The target was L-2-amino-thiazoline-4-carboxylic acid hydrolase, from Alphaproteobacteria.

Target sequence: MSKSCTNALHASAVKDRGRIYLAVFRELSHRCGEAEAISVLQSASRAHGLEVGASLAHLAPRDFRGMLNTYFLGPDSATYSPQVNEISDTCLDVQFMTCPLKDGWLEMGCSDEEVCTLLKCATAFDDAVWEAAGFDYELESWAPGKPGCCRTRLRERPAQVTEDR

Starting binder sequence: MSFSEENYEFIAYMFEVLIEAIKKSKDKEKSDRLAESAMKILKALGSPHGPSFPSPEDFDRIIEKVKKVLDARLKN

Here is the predicted structure of the unmutated complex.
């Protein structure tokens, strides 16, 4: 099977996850309130991100090429059309130019505000990944009218004495 | 290779968070609303599908966990 076919199947699976994500968000918002819906989805996303980030911790503190090849250009990220804006000894800057979650939610008729809220929940995954992997990071989320989707800028985390113990 | 593994993991994490929230809540009204939402979400996920949903066996285990928590709450 070609990589093009594999990427299309993965994008379809991500859109299916988006449908589930939206159904959960709307049910919890309706019955339990929006704050509870956000809390549950962020906590679930964070738990997953901590696990993924732990698996990447061997790349800290500055293996930016390894992070690019393993995470951003890896099979789980290819459907997001990653664009490398910078890779150097001090920085890795990658923007996902598409996002099947965001695209799927817009296709389902979600408002821009609802999509932004859902992405705020989903990016708890990204926050957890970089926290657990041991990098400093900046994350810019999608906004209506802007090209592309989430942009991640990674840098070496300053040394922390307590982590050596 | 099955693409449903990512979706299964999301569902599992979500229900684990819901179950913990139900168990930790001292507010019976909030706990009951969370339990009602968990049951409605679970029923919506009950149709077997390809890679988008857990296997029937994994789904049965999720159902059993949720039912145990809900039964404990409803006996009070």
């Amino acid at each position: 099977m070609s990589k093009s076919c594999t990427n299309a199947l993965h994008a379809s699976a991500v859109k299916d996850r988006g449908r589930i994500y939206l159904a959960v968000f709307r049910e919890l918002s309706h019955r339990c309130g929006e704050a509870e819906a956000i809390s549950v989805l962020q906590s679930a996303s964070r738990a997953h991100g901590l696990e993924v980030g732990a698996s990447l911790a061997h790349l800290a503190p500055r293996d930016f090429r390894g992070m690019l090849n393993t995470y951003f250009l890896g099979p789980d990220s290819a459907t997001y059309s990653p664009q490398v804006n910078e890779i150097s000894d001090t920085c890795l800057d990658v923007q996902f130019m598409t996002c099947p979650l965001k695209d799927g939610w817009l296709e389902m008729g979600c408002s821009d505000e609802e999509v932004c809220t859902l992405l705020k929940c989903a990016t708890a995954f990204d926050d957890a990944v970089w926290e657990a992997a041991g990098f400093d990071y900046e994350l810019e989320s999608w906004a209506p009218g802007k090209p592309g989707c989430c942009r991640t800028r990674l840098r070496e985390r300053p040394a922390q004495v307590t982590e050596d113990r | 290779m099955s693409f449903s593994e990512e979706n299964y993991e999301f569902i599992a994490y979500m229900f684990e968070v819901l179950i913990e929230a139900i168990k930790k809540s001292k507010d019976k009204e909030k706990s009951d609303r969370l339990a009602e939402s968990a049951m409605k979400i679970l029923k919506a996920l009950g149709s077997p599908h390809g890679p988008s949903f857990p296997s029937p066996e994994d789904f049965d285990r999720i159902i059993e966990k949720v039912k145990k928590v809900l039964d404990a709450r409803l006996k009070n």

Every structure here, and every verdict on whether binding rose, fell or held, was computed rather than measured.

## Step 1: Tyr13Arg

We began in the binder's first helix, where Tyr13 lay against the target's Ala44, Ala47 and His48 and hydrogen-bonded to Glu51. Tyr13Arg probably left binding about as tight as before. Arginine formed a salt bridge with Glu51, but its His48 contact disappeared, as did that between binder Phe10 and target Leu41. Gain and loss may have cancelled, and the starting design remained the running best.

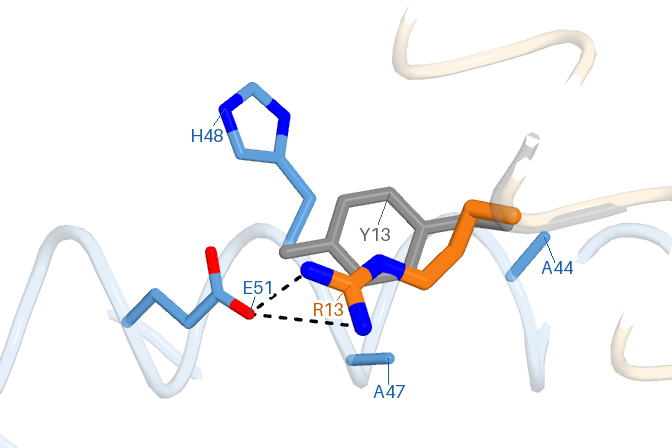
Tyr13Arg beside target Ala44, Ala47, His48 and Glu51, with the old side chain gray, the new one orange and target residues blue. The close-ups each come from a single predicted structure, whose polar contacts are dashed; some don't hold up in repeat predictions, and the text doesn't count them.

## Step 2: Phe3His

Near the start of that helix, Phe3 rested on the target's Thr6, Leu9 and His10. After Phe3His, predicted binding deteriorated sharply, and the binder could not be placed reliably. Histidine's smaller, more polar ring was presumably a poor cover for this patch.

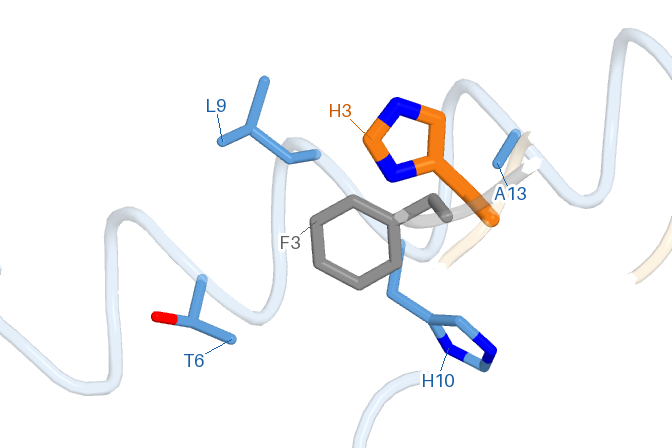
Phe3His, laid onto the earlier pose, with target Thr6, Leu9, His10 and Ala13.

## Step 3: Arg33Phe

In the binder's second helix, Arg33 leaned against the target's Arg31. The Arg33Phe variant showed greatly reduced predicted binding, with no dependable docking position. A rigid, nonpolar ring may have suited this spot less than a flexible, polar chain.

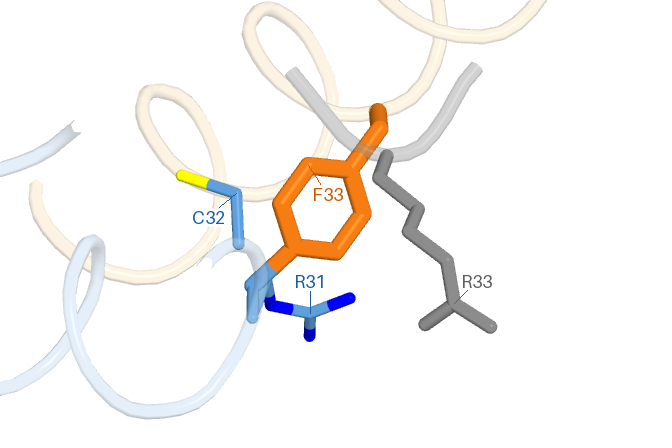
Arg33Phe with target Arg31 and Cys32.

## Step 4: Ser37Trp

One turn along, binder Ser37 sat against the target's Glu27 and hydrogen-bonded to both it and Arg31. Ser37Trp was predicted to be highly detrimental, and the arrangement of the complex became uncertain. Tryptophan probably could not fit where serine had, and it lacked the hydroxyl that made those bonds.

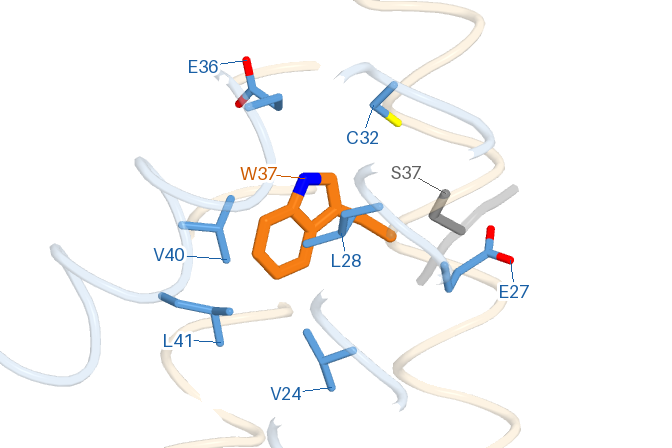
Ser37Trp, laid onto the earlier pose, with nearby target residues including Val24, Glu27 and Leu28.

## Step 5: Leu45Met

Further along the second helix, Leu45 touched the target's Ile20. With Leu45Met, the modelled binder fell far short of the running best and had no trustworthy placement. Leucine's branched shape may have mattered, but that contact hardly explained so large a loss from so mild an edit.

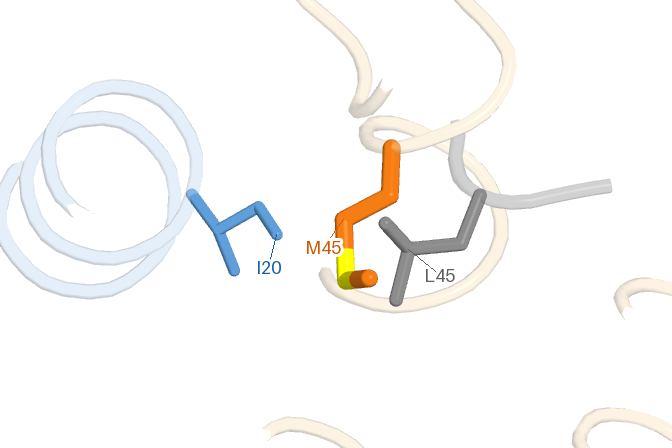
Leu45Met with target Ile20.

## Step 6: Arg33Trp

We returned to binder Arg33 and its contact with target Arg31. The Arg33Trp substitution greatly reduced predicted affinity, again leaving the docking unresolved. Two aromatics had now fared alike, suggesting that the position needed arginine's flexibility or polarity.

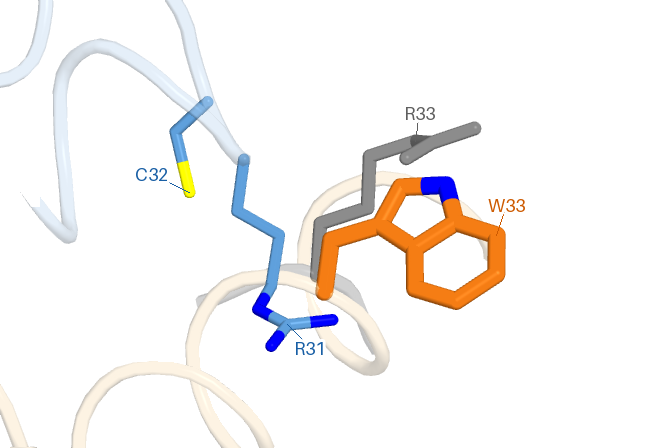
Arg33Trp, laid onto the earlier pose, with target Arg31 and Cys32.

## Step 7: Glu6Tyr

Back in the first helix, Glu6 formed a salt bridge with the target's Arg17 while lying near the like-charged Asp76. Glu6Tyr probably left the binder holding on less tightly, and no convincing binding geometry emerged. The bulky ring may have been hard to accommodate among these charged residues.

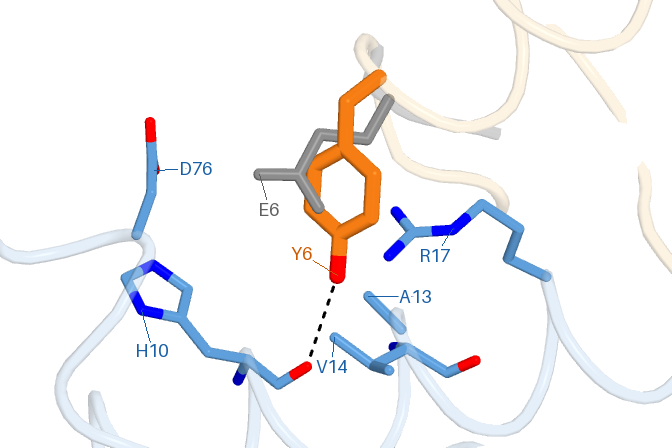
Glu6Tyr with target His10, Ala13, Val14, Arg17 and Asp76.

## Step 8: Phe10Glu

On the same face of the binder, Phe10 nestled among the target's Arg17, Ile20, Tyr21 and Leu41. Predicted binding after Phe10Glu deteriorated severely, and the binder's position was left in doubt. The likely cost was losing a large ring and putting a charge into a mostly hydrophobic site, for which nearby Arg17 apparently could not compensate.

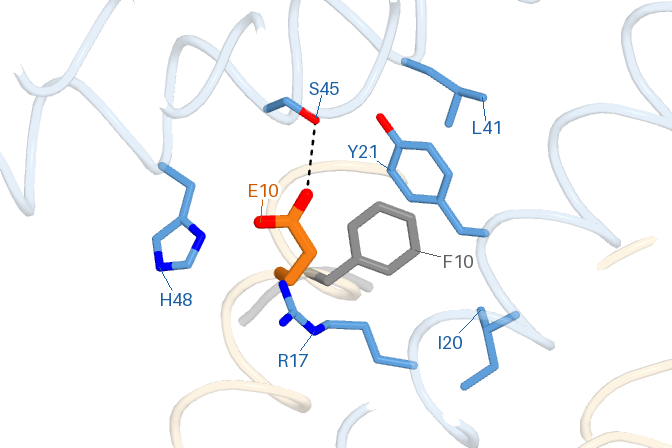
Phe10Glu with target residues including Arg17, Ile20, Tyr21 and Leu41.

## Step 9: Lys40Glu

Lys40, in the binder's second helix, lay on the target's Glu27, close to the positive charge of Arg31. The Lys40Glu variant showed improved predicted binding and became the running best. Glutamate kept the Glu27 contact and formed no new salt bridge, so the benefit probably came from relieving repulsion with Arg31.

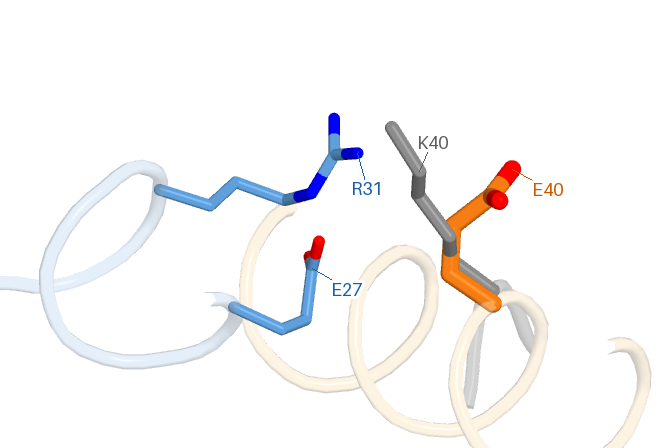
Lys40Glu with target Glu27 and Arg31.

## Step 10: Met14Ile

In the middle of the first helix, Met14 contacted the target's Val24. Applied to the binder carrying Glu40, Met14Ile was predicted to be beneficial, and it was carried forward. Isoleucine touched both Val24 and Ala44, while binder Asn7 gained contact with target Ile20. A compact, branched side chain seemed to seat the helix more snugly on this hydrophobic surface.

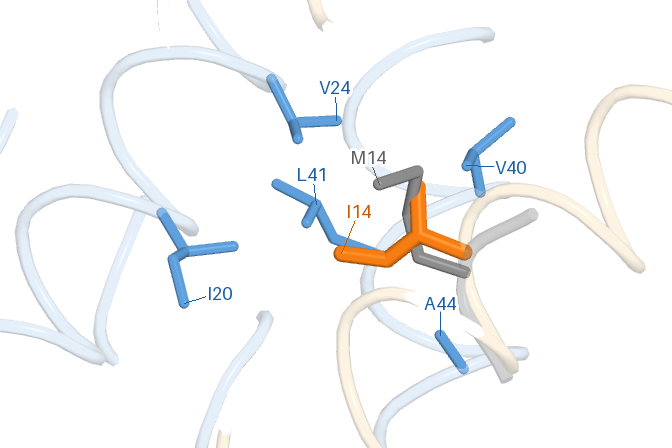
Met14Ile with target Ile20, Val24, Val40, Leu41 and Ala44.

## Step 11: Pro51Leu

In the loop beyond the second helix, Pro51 touched the target's Asp16. With Pro51Leu, the modelled binder performed like the running best, so proline stayed. Leucine reached Arg19 and Ile20 as well as Asp16, but the added packing may have been offset by losing proline's rigidity.

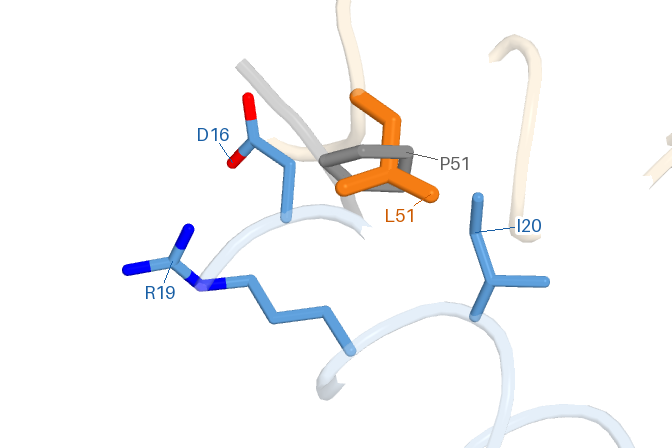
Pro51Leu with target Asp16, Arg19 and Ile20.

## Step 12: Leu18Lys

Leu18, in the binder's first helix, sat against the target's Leu28 and Val40. The Leu18Lys substitution cut predicted affinity drastically, and no reliable complex was obtained. Placing a charged amine between two hydrophobic side chains was the likely penalty.

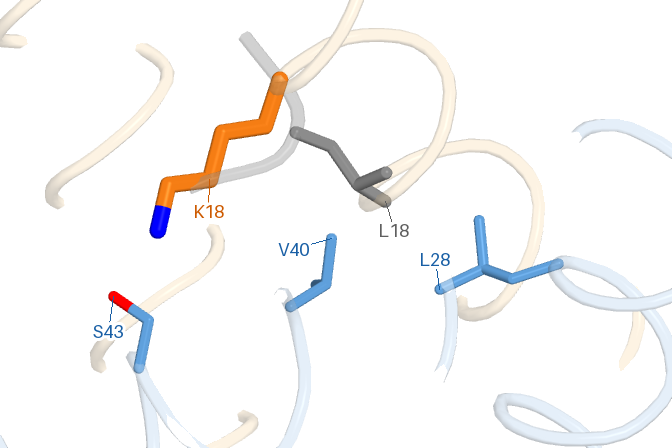
Leu18Lys with target Leu28, Val40 and Ser43.

## Step 13: Glu6Thr

In the running best, binder Glu6 still paired with target Arg17 near Asp76, and it also touched His48. Glu6Thr probably left binding about as tight, and it was not adopted. Threonine only grazed Arg17 and His48. The salt bridge thus looked dispensable, perhaps because repulsion from Asp76 went with it, which pointed to bulk as tyrosine's problem earlier.

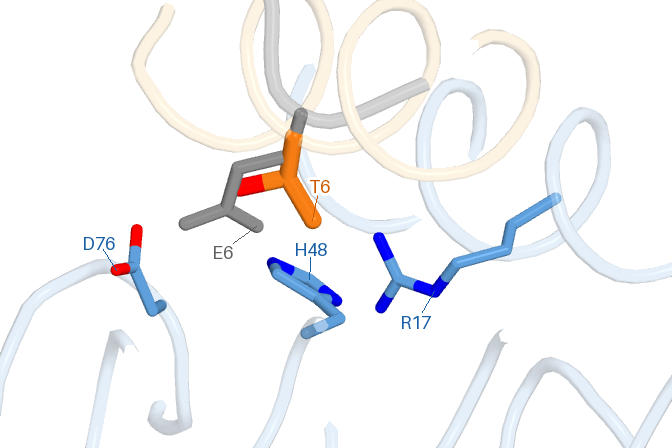
Glu6Thr with target Arg17, His48 and Asp76.

## Step 14: Leu34Arg

Leu34, in the second helix, lay against the target's Cys32 and Glu36. Predicted binding after Leu34Arg remained comparable, and leucine was retained. Arginine formed a salt bridge with target Glu36, but binder Lys30 lost its own bridge to that residue, and the Cys32 contact vanished. One ion pair seemed simply to have replaced another.

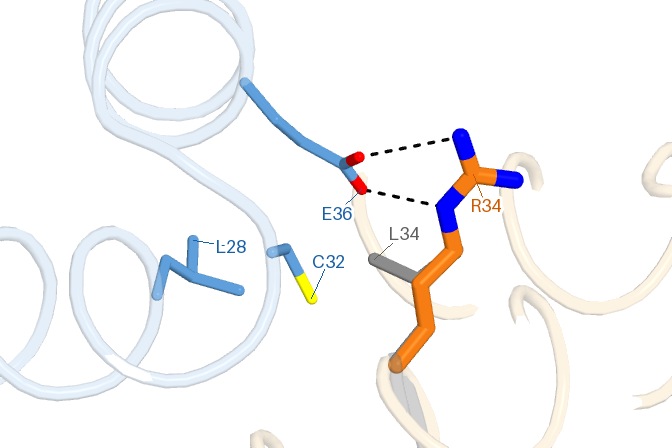
Leu34Arg with target Leu28, Cys32 and Glu36.

## Step 15: Pro48Met

Pro48, in the binder's loop, made no consistent contact with the target. The Pro48Met variant showed improved predicted binding and became the running best. Methionine lay against target Arg19. Elsewhere, binder Ile41 reached target Leu28, and binder Ser52 touched Ala13 and hydrogen-bonded to Asp16. A longer side chain and a freer backbone may have let the loop settle onto the target.

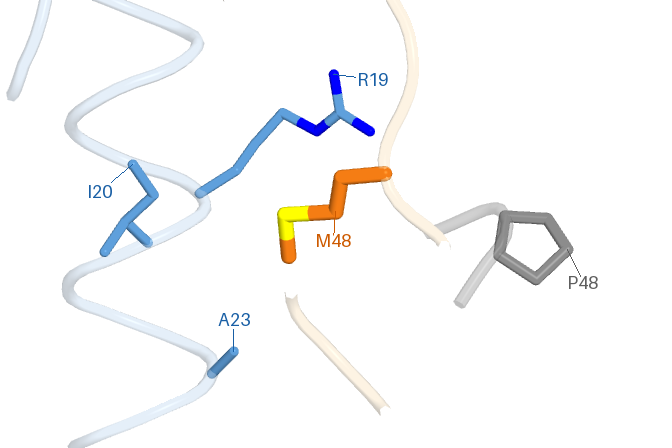
Pro48Met, with the old binder laid onto the new pose, beside target Arg19, Ile20 and Ala23.

## Step 16: Tyr13Arg

The binder now carried Glu40, Ile14 and Met48, and its Tyr13 still contacted target Ala44, Ala47 and His48 and hydrogen-bonded to Glu51. Applied here, Tyr13Arg was predicted to be beneficial, and it was kept. Arginine again formed a salt bridge with Glu51, this time holding on to Ala44 and His48 and giving up Ala47. Binder Ile14 shifted from target Ala44 to Leu41. The earlier edits may have positioned the helix to profit from a previously neutral change, though none could be singled out.

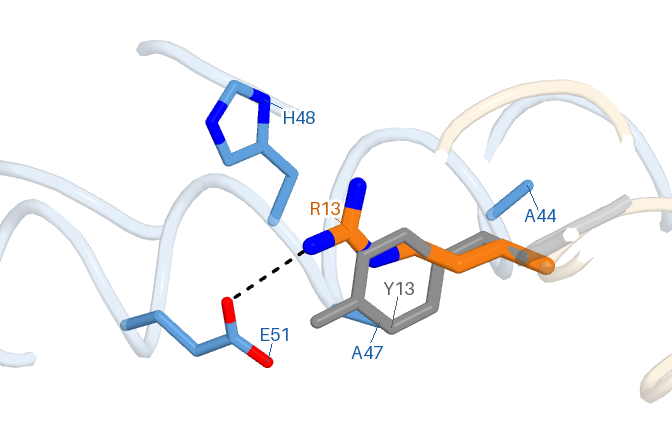
Tyr13Arg with target Ala44, Ala47, His48 and Glu51.

## Step 17: His49Phe

His49, in the loop, only brushed the target's Arg19. With His49Phe, the modelled binder underperformed the running best, so histidine stayed. The new ring rested on target Asp16 and Ile20, and binder Asn7 gained a hydrogen bond to the backbone of target Ala13. However, binder Phe3 left His10 and Ala13 for Ile20, and Ser52 also lost Ala13. The local gain seemed to come at the price of disturbing established contacts.

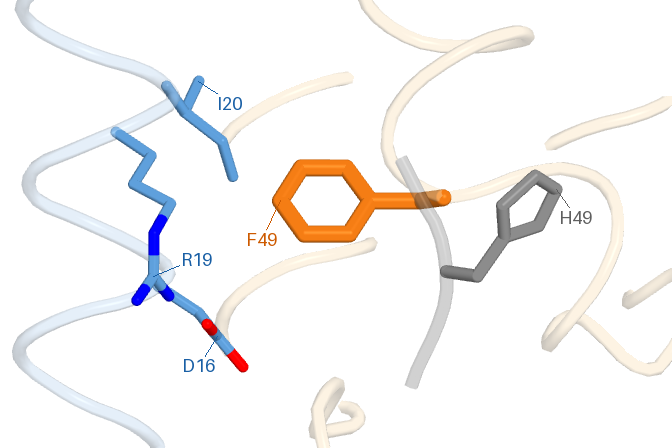
His49Phe with target Asp16, Arg19 and Ile20.

## What the predictions favored

The best design overall came from step 16 and combined Tyr13Arg, Met14Ile, Lys40Glu and Pro48Met. Its predicted binding was far better than the starting design's, and its interface was modelled with confidence.

Final binder sequence: MSFSEENYEFIARIFEVLIEAIKKSKDKEKSDRLAESAMEILKALGSMHGPSFPSPEDFDRIIEKVKKVLDARLKN

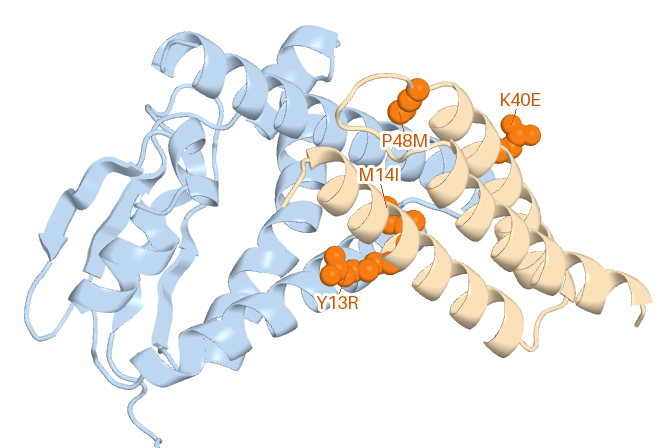
The final complex, with the target pale blue, the binder pale orange and the side chains that differ from the start shown as orange spheres.

The predictions favored hydrophobic side chains of the right shape across the target's Ile20, Tyr21, Val24, Leu28, Val40 and Leu41. On the binder, that meant phenylalanine at 10, isoleucine at 14 and leucine at 18 and 45, supported by Ile11, Val17 and Ile41. Phenylalanine at 3 covered target His10 and Ala13, while methionine at loop position 48 rested on target Arg19.

Around that core, they favored arginine at binder position 13, facing target Glu51, once the other edits were present. Beside the target's Glu27 and Arg31, they preferred a small hydrogen-bonding serine at 37, arginine at 33 and glutamate over lysine at 40. Binder positions 6, 34 and 51 were more forgiving, accepting threonine, arginine and leucine respectively without predicted gain.

They disfavored charges at binder positions 10 and 18, histidine at 3, methionine at 45, and large aromatic rings at 6, 33, 37 and 49. New contacts tended to help predicted binding when the rest of the interface held together.